The target was a bacteriophage CI repressor from Bacteroidota, possibly a single domain of the protein.

Target sequence: MQNPESQLINKRFFQAIDELVSRRVLRGKISFATKYELNPGNFYQLRKKPVNEFQLCYLTWLVRDFGVSSQWLLTGEGEMFSRRFKQ

Starting nanobody, numbered sequentially along the chain: QVQLQESGGGLEQAGDSLRLSCAASGLSFNPISMGWFRQAPGKEREFVAYINAVTGDKYYTNSVKGRFTISRDNAKNTVYLQMNSLKPEDTAVYYCARGDRVPTEITEESFKYWGQGTQVTVSS

Co-folded model of the target and the binder:
Amino acid sequence: MQNPESQLINKRFFQAIDELVSRRVLRGKISFATKYELNPGNFYQLRKKPVNEFQLCYLTWLVRDFGVSSQWLLTGEGEMFSRRFKQ
Amino acid sequence: QVQLQESGGGLEQAGDSLRLSCAASGLSFNPISMGWFRQAPGKEREFVAYINAVTGDKYYTNSVKGRFTISRDNAKNTVYLQMNSLKPEDTAVYYCARGDRVPTEITEESFKYWGQGTQVTVSS
């Protein structure tokens, strides 16, 4: 049985993907897969599959490359995107 | 292949304004980080301005705050640097730069693609 906290992390991952598409940072919902040379079909299906096919490195790529807040991604607290630098 | 081309450089008087443009071609991805650097004669290339395409946040080196503004045209893959109240100390070759991630520190290594530079000369 999948842990509810893991399911929430997976849900937030896809919320971030959708927000990046909305901001036109990603061209489409499979563009994340294309950027990291993942199979686009498998990635497209991840939204509908149990979290056991989800790889932890996807979280690292969102945080490292797109500035998604690790605190928000892991816990749901705070803003989706971190400020990398102070004003 | 990605190519960046700066334009708009020239000779100006102190106190004048100038707008630099940076057009991009050959992009296979939407840029995430965009910036301007400059290199004065005899000095290392230094950071001038940065914009985060994800959040729209802007950052400037201290010597240009309040005088320079970075912006972008969402439709044209073009980044601008509006330079107001120019000083002789702003004399440099200005380079645009783009990267495929949001960096934790803004350095030359944060950017993958660079333009050839445009000369800005400000006389007193």
């Amino acid at each position: 049985m999948q842990n509810p906290e893991s399911q929430l992390i997976n849900k937030r991952f896809f919320q971030a993907i959708d927000e990046l598409v909305s901001r036109r940072v990603l061209r489409g919902k499979i563009s994340f897969a294309t950027k990291y040379e993942l199979n686009p079909g498998n990635f497209y299906q991840l939204r509908k599959k149990p979290v056991n096919e989800f790889q932890l490195c996807y979280l690292t790529w969102l945080v490292r490359d797109f500035g998604v807040s690790s605190q928000w991604l892991l816990t749901g607290e705070g803003e989706m995107f971190s400020r990398r630098f102070k004003q | 292949q990605v190519q960046l081309q700066e334009s708009g450089g020239g000779l100006e008087q102190a106190g004048d304004s100038l707008r630099l443009s940076c057009a991009a071609s050959g992009l296979s991805f939407n840029p995430i980080s965009m910036g301007w650097f400059r290199q004065a004669p005899g000095k290392e290339r230094e950071f001038v301005a940065y914009i985060n395409a994800v959040t729209g946040d802007k950052y400037y080196t201290n010597s240009v705050k309040g005088r320079f503004t970075i912006s972008r045209d969402n439709a044209k893959n073009t980044v601008y640097l509006q330079m107001n109240s120019l000083k002789p100390e702003d004399t440099a070759v200005y380079y645009c730069a783009r990267g495929d991630r949001v960096p934790t520190e803004i350095t030359e290594e944060s950017f993958k693609y660079w333009g050839q530079g445009t000369q800005v000369t400000v006389s007193s």

All structures and outcomes below are computational predictions, and none was measured in an assay.

## Trial 1: I32W+D57V

With I32W+D57V, predicted affinity for the target fell far below that of the starting design. The binder's Ile32 (CDR1) had rested on target Val25 and Phe66, and its Asp57 (CDR2) had formed a salt bridge with target Arg83. The variant could not be placed reliably. Tryptophan may have crowded the hydrophobic patch, and valine could not replace the charge pair, but the two effects were not separated.

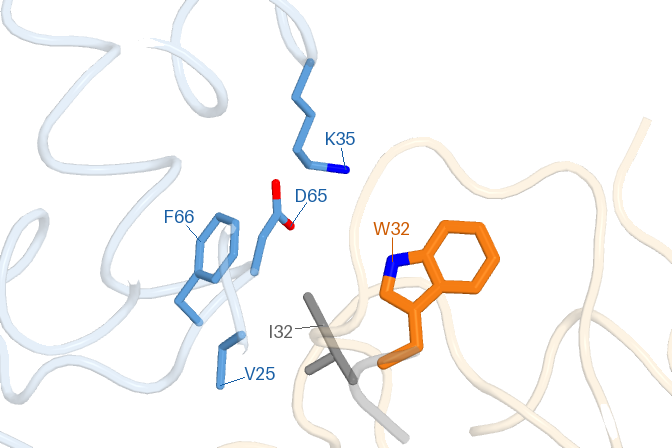
I32W near target Val25, Lys35, Asp65 and Phe66, with the old side chain in gray, the new one in orange and target residues in blue. In every panel, a dashed line is a polar contact in that particular model; the discussion ignores those that don't recur across predictions.

## Trial 2: F29T+Y50R

Carrying F29T+Y50R, the modelled complex appeared much less stable than the running best, still the starting design. The binder's Phe29 (CDR1) had only grazed target Arg27, whereas its Tyr50 (CDR2) had lain against target Phe85. No dependable binding mode emerged. Exchanging that aromatic ring for a positive charge near an arginine-rich target loop was a plausible cause, although F29T may have contributed.

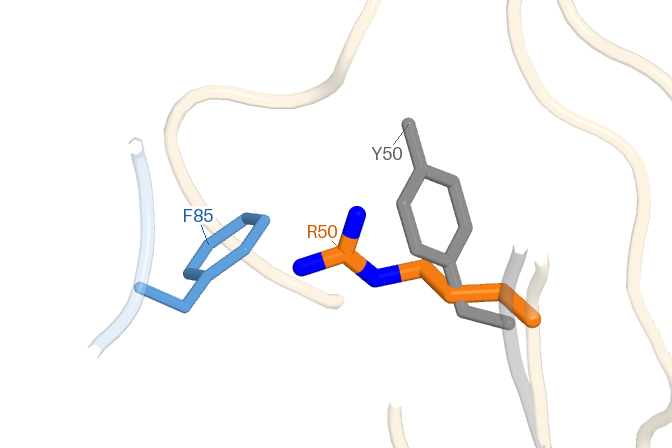
Y50R beside target Phe85, with the variant laid onto the earlier design's pose.

## Trial 3: L27D+T55W

Carrying L27D+T55W, the nanobody was predicted to be a weaker binder than the running best. Its Leu27 (CDR1) had hardly reached target Arg27, and its Thr55 (CDR2) had sat against target Phe81. The variant's position was uncertain. The site beside Phe81 may have lacked room for tryptophan, though the new charge in CDR1 could also have mattered.

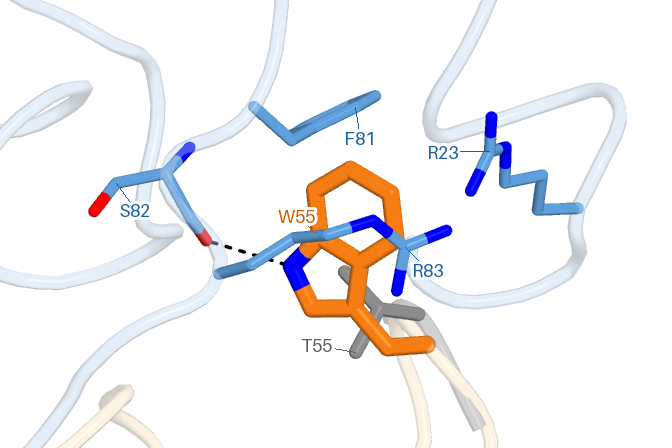
T55W near target Arg23, Phe81, Ser82 and Arg83.

## Trial 4: Y59D+T104M+E105L

With Y59D+T104M+E105L included, the binder was expected to underperform the running best by a wide margin. Its Tyr59 (CDR2) had leaned on target Phe85 and hydrogen-bonded to that residue's backbone, while its Thr104 and Glu105 (CDR3) had only skimmed the same loop. No reliable complex was obtained. A charged aspartate may have been a poor neighbor for the Phe85 ring, but no single mutation could be blamed.

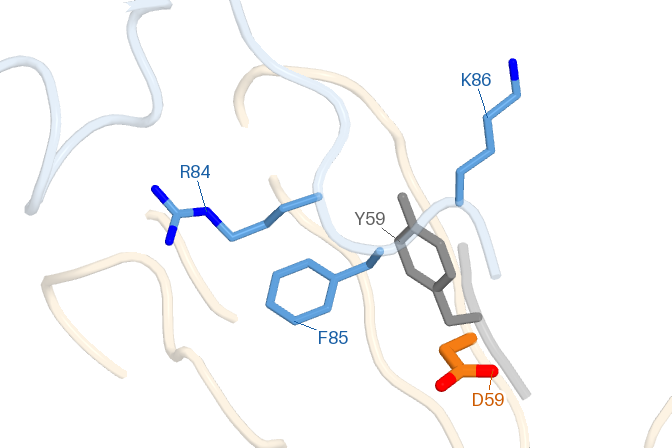
Y59D near target Arg84, Phe85 and Lys86.

## Trial 5: D100Y+E105M

With D100Y+E105M, predicted affinity decreased. In CDR3, the binder's Asp100 had hydrogen-bonded through its backbone to target Lys35, and its Glu105 had made only a glancing contact with target Phe85. The variant's placement was unresolved. Both mutations removed negative charge, which may have reduced attraction to a target surface rich in lysine and arginine.

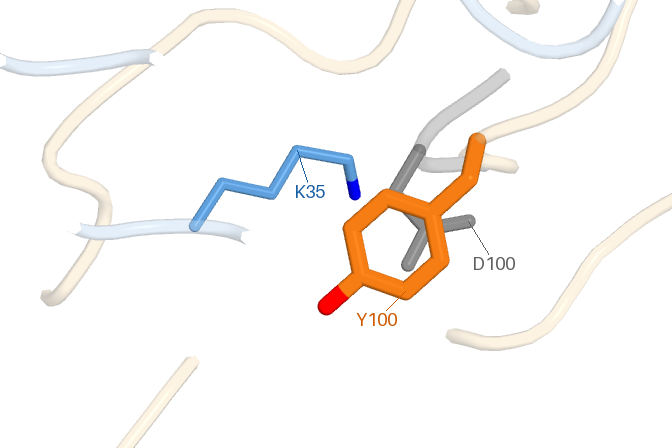
D100Y beside target Lys35.

## Trial 6: I32F+T104I

Carrying I32F+T104I, the modelled complex appeared far less stable than the running best, and its geometry was uncertain. The binder's Thr104 had been marginal to target Arg84 and Phe85, whereas its Ile32 had fitted against target Val25 and Phe66. Together with trial 1, this suggested that an aromatic ring did not fit at position 32, although both trials included a second mutation.

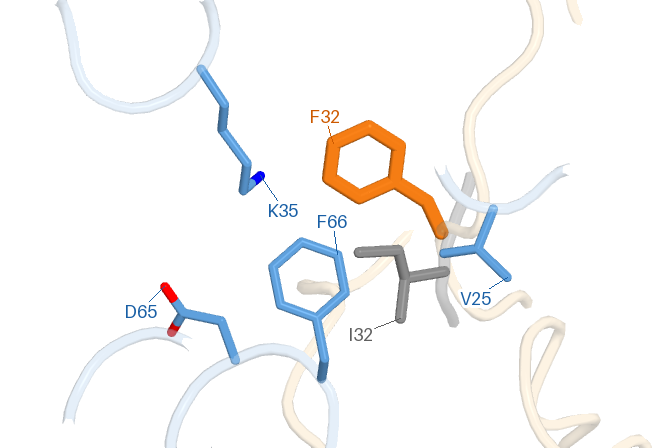
I32F near target Val25, Lys35, Asp65 and Phe66, with the variant laid onto the earlier design's pose.

## Trial 7: N30F+D100S+V102D

Carrying N30F+D100S+V102D, the nanobody was predicted to bind much more weakly than the running best. Its Asn30 (CDR1) had hydrogen-bonded to the backbone of target Arg24 and touched Val25. Its Val102 (CDR3) had paired backbones with target Asp65 and nestled against Phe66 and Arg84. No trustworthy arrangement was found. Phenylalanine could not supply the asparagine's hydrogen bond, Ser100 gave up a charge near target Lys35, and Asp102 may have been repelled by target Asp65.

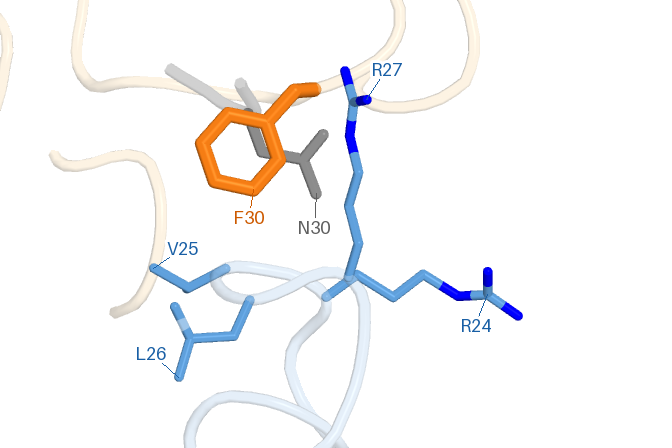
N30F near target Arg24, Val25, Leu26 and Arg27, with the variant laid onto the earlier design's pose.

## Trial 8: R101T+V102F

With R101T+V102F included, the binder was expected to underperform the running best. Its Arg101 (CDR3) had formed a salt bridge with target Asp65, despite lying near the like charge of target Arg64, and threonine scarcely reached Asp65. The binder's Phe102 kept the backbone bond to Asp65 and the contact with Phe66, but traded target Arg84 for Gly67 and Phe85. Its Phe29 also came to rest on target Lys35. The new packing apparently did not offset the lost contacts.

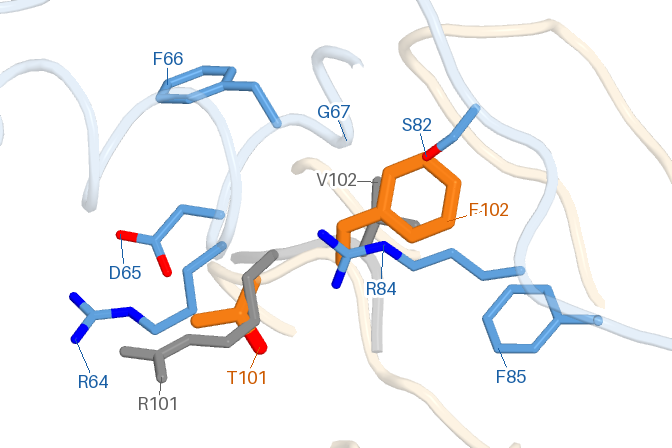
V102F and R101T near target Arg64, Asp65, Phe66, Gly67, Arg84 and Phe85.

## Trial 9: A53G+V54F

With A53G+V54F, predicted affinity dropped sharply. In CDR2, the binder's Ala53 had just brushed target Val25. Its Val54 had sat among target Leu20, Val25 and Phe81, with its backbone hydrogen-bonded to Arg23. The variant had no well-defined position. Phenylalanine may have overfilled this hydrophobic site, and glycine may have loosened the loop.

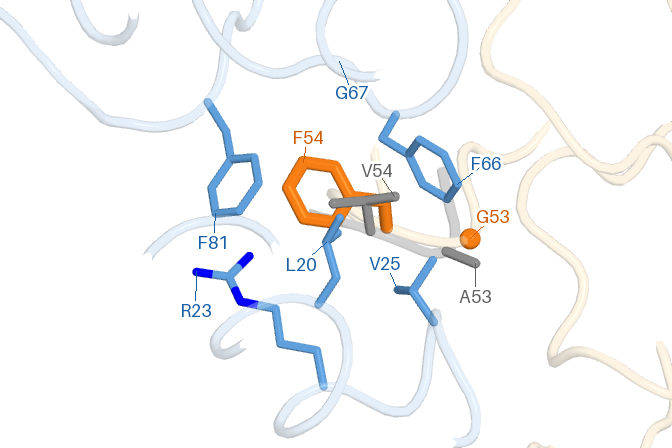
V54F and A53G near target Leu20, Arg23, Val25, Phe66, Gly67 and Phe81.

## Trial 10: V102N

Carrying V102N, the modelled complex appeared much less stable than the running best. The binder's Val102 had rested on target Phe66 and Arg84 and paired backbones with Asp65, and no credible placement was found with asparagine. In this sequence background, the valine's nonpolar contact was probably lost without anything to compensate.

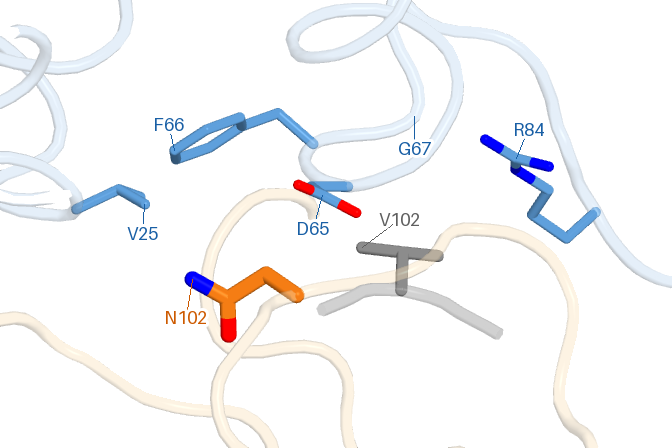
V102N near target Val25, Asp65, Phe66, Gly67 and Arg84, with the variant laid onto the earlier design's pose.

## Trial 11: F29E+V54S+V102Y

Carrying F29E+V54S+V102Y, the nanobody was predicted to be a far weaker binder than the running best and could not be positioned with confidence. Glutamate replaced a ring that had barely met target Arg27. Serine probably left the site formed by target Leu20, Val25 and Phe81 underfilled, and tyrosine added bulk where valine had met target Phe66. Their separate contributions were unknown.

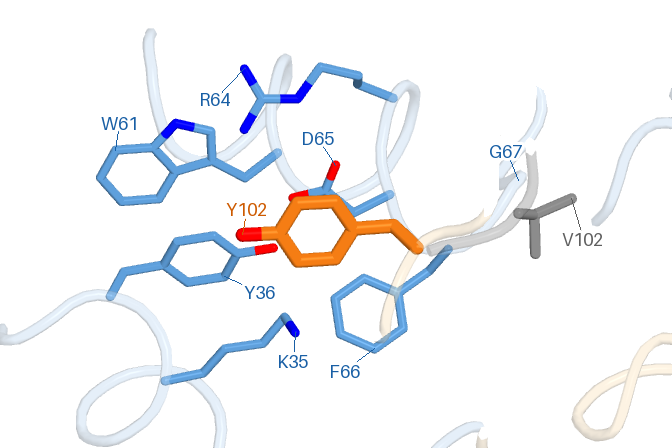
V102Y near target Lys35, Arg64, Asp65 and Phe66, with the variant laid onto the earlier design's pose.

## Trial 12: F29Y+Y59I

With F29Y+Y59I included, the binder was expected to track the running best closely. Where its Phe29 had been almost idle, Tyr29 lay against target Lys35 and hydrogen-bonded to it. Its Ile59 lost the tyrosine's hydrogen bond to target Phe85 and most of the packing there. A gain and a loss may have cancelled, and the pair was not carried forward.

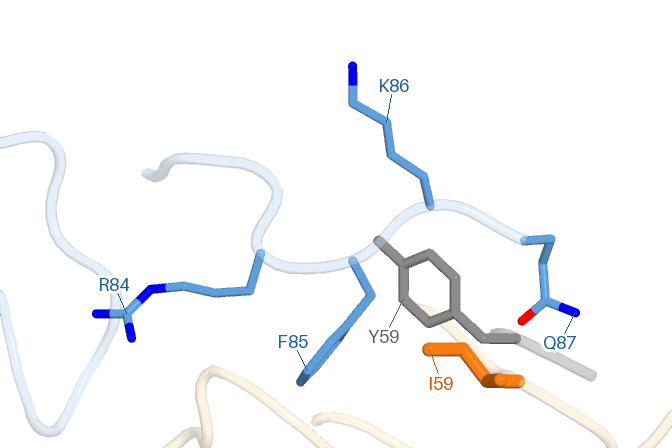
Y59I near target Arg84, Phe85, Lys86 and Gln87.

## Trial 13: T55V

With T55V, predicted affinity increased, and the variant became the running best. The binder's Val55 rested on target Phe81, as threonine had. Replacing a hydroxyl with a methyl group probably suited the aromatic ring while avoiding the bulk of the tryptophan in trial 3. Elsewhere, binder Tyr60, Val102 and Thr104 gained contacts with target Gln87, Asp65 and Arg84, respectively.

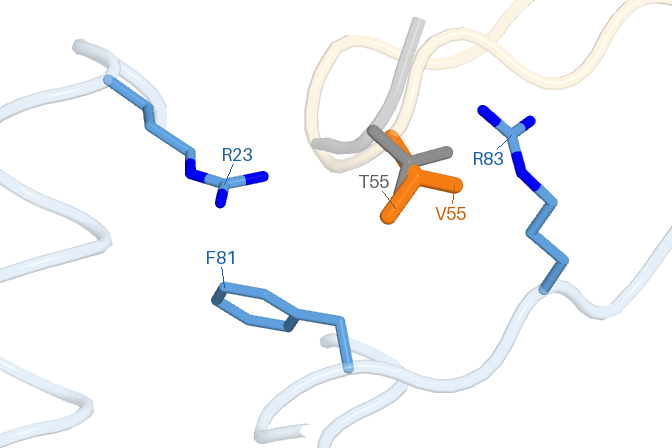
T55V near target Arg23, Phe81 and Arg83.

## Trial 14: F29Y+V102N

Carrying F29Y+V102N, the modelled complex appeared far more stable than the running best, and both mutations were retained alongside T55V. The binder's Tyr29, unlike the peripheral phenylalanine, packed against target Leu26, Lys35 and Phe66 and hydrogen-bonded to Lys35. Its Asn102 shifted the backbone pairing from target Asp65 to Arg64, left Phe66, and lay against Gly67 and Arg84.

Binder Ser28 and Asn30 gained backbone pairings with target Arg27 and Val25, and framework Asn74 bonded to the backbone of target Arg23. Packing was lost between binder Ile32, Asp57 and Tyr60 and target Val25, Arg83 and Gln87, respectively.

Given the large predicted loss from V102N alone in trial 10, asparagine's effect evidently depended on context. Tyr29 may have taken over the contact with Phe66, but Val55 was also present, and neither new mutation could be credited alone.

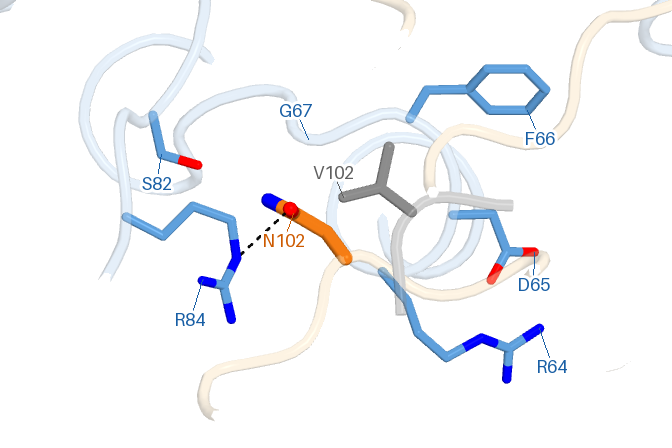
V102N near target Arg64, Asp65, Phe66, Gly67, Ser82 and Arg84.

## Trial 15: I32Y+D57I

Carrying I32Y+D57I, the nanobody was predicted to bind far more weakly than the running best, with no reliable orientation. Its Ile32 had still touched target Phe66, and its Asp57 had still paired with target Arg83. As in trial 1, an oversized ring, a lost salt bridge or both could have been responsible.

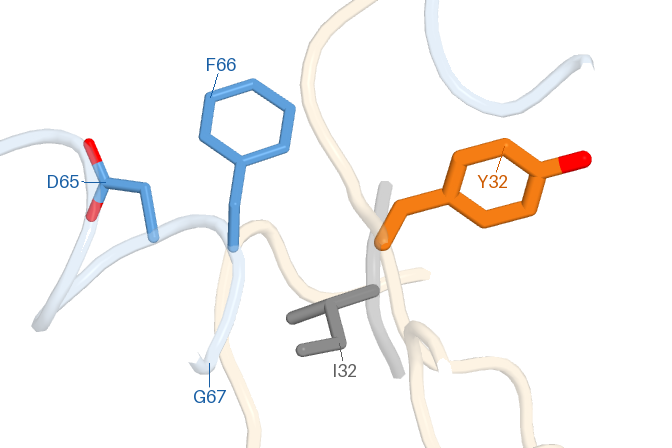
I32Y near target Asp65, Phe66 and Gly67, with the variant laid onto the earlier design's pose.

## Trial 16: D100E+E105S+K112D

With D100E+E105S+K112D included, the binder was expected to outbind the running best, and all three CDR3 mutations were kept. Its Asp100 had by then only grazed the target, whereas the longer Glu100 formed a salt bridge with target Lys35. The binder's Ser105 gained a faint contact with target Phe85, position 112 still made no steady contact, and its Arg101 lost the salt bridge to target Asp65. The new charge pair and a more negative binder may both have helped, but neither was tested alone.

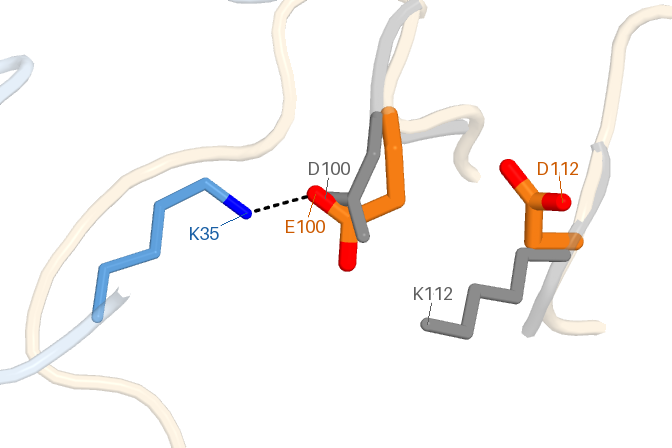
D100E and K112D, with target Lys35 drawn.

## Trial 17: I32L

With I32L, predicted affinity decreased, and the running best was unchanged. The binder's Leu32 kept the isoleucine's contact with target Phe66 and added one with Asp65, so the contacts did not explain the loss. Because the two residues are isomers, side-chain shape probably mattered here as well as size.

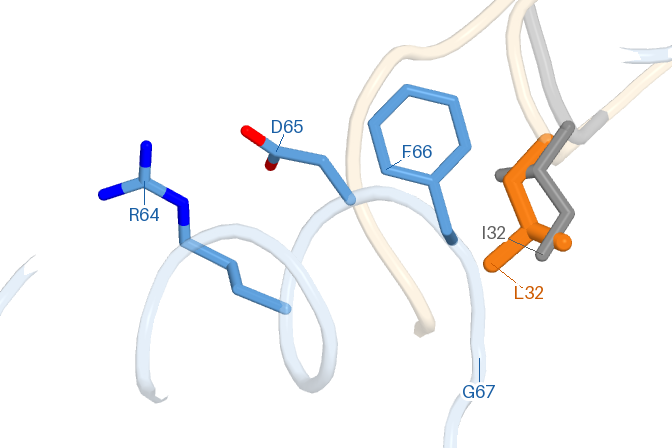
I32L near target Arg64, Asp65, Phe66 and Gly67.

## Final design and target preferences

The best design overall came from trial 16 and carried F29Y+T55V+D100E+V102N+E105S+K112D. It had a confidently modelled interface and was predicted to bind far better than the starting nanobody.

Final sequence: QVQLQESGGGLEQAGDSLRLSCAASGLSYNPISMGWFRQAPGKEREFVAYINAVVGDKYYTNSVKGRFTISRDNAKNTVYLQMNSLKPEDTAVYYCARGERNPTSITEESFDYWGQGTQVTVSS

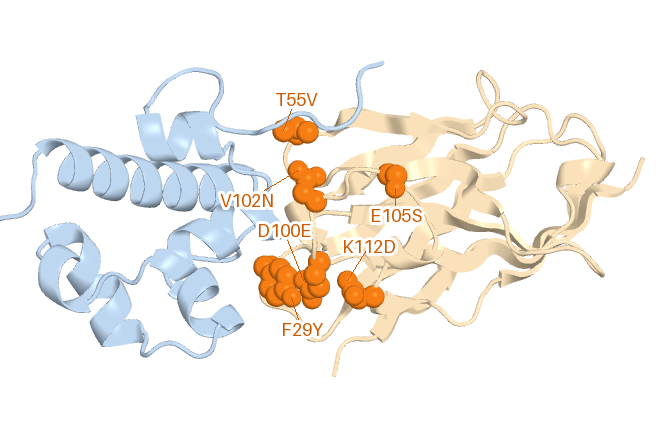
The whole final complex, with the target in pale blue, the binder in pale orange and side chains that differ from the start as orange spheres.

The predictions favored compact hydrophobic side chains on the target's nonpolar patches: binder Ile32 against Phe66, Val54 among Leu20, Val25 and Phe81, and Val55 against Phe81. Target Phe85 was covered by binder Tyr50, Pro103 and Ile106. Around these patches, the favored design paired acidic residues with basic ones, binder Asp57 with target Arg83 and binder Glu100 with target Lys35.

The favored hydrogen bonds came from binder Ser28, Asn30 and Asn74 along target residues 23 to 27, and from binder Tyr29, whose ring also lay against target Leu26, Lys35 and Phe66. The binder's Asn102 bonded to target Arg64 and Ser82 in the final model, but was favored only in the company of Tyr29 and Val55.

The predictions disfavored leucine at binder position 32 and, on its own in the starting design, asparagine at 102. On evidence from combined mutations, they also argued against aromatic rings at 32, 54, 55 and 102, serine at 54, arginine at 50, aspartate at 59, and removal of Asn30 or of the negative charges at 57 and 100.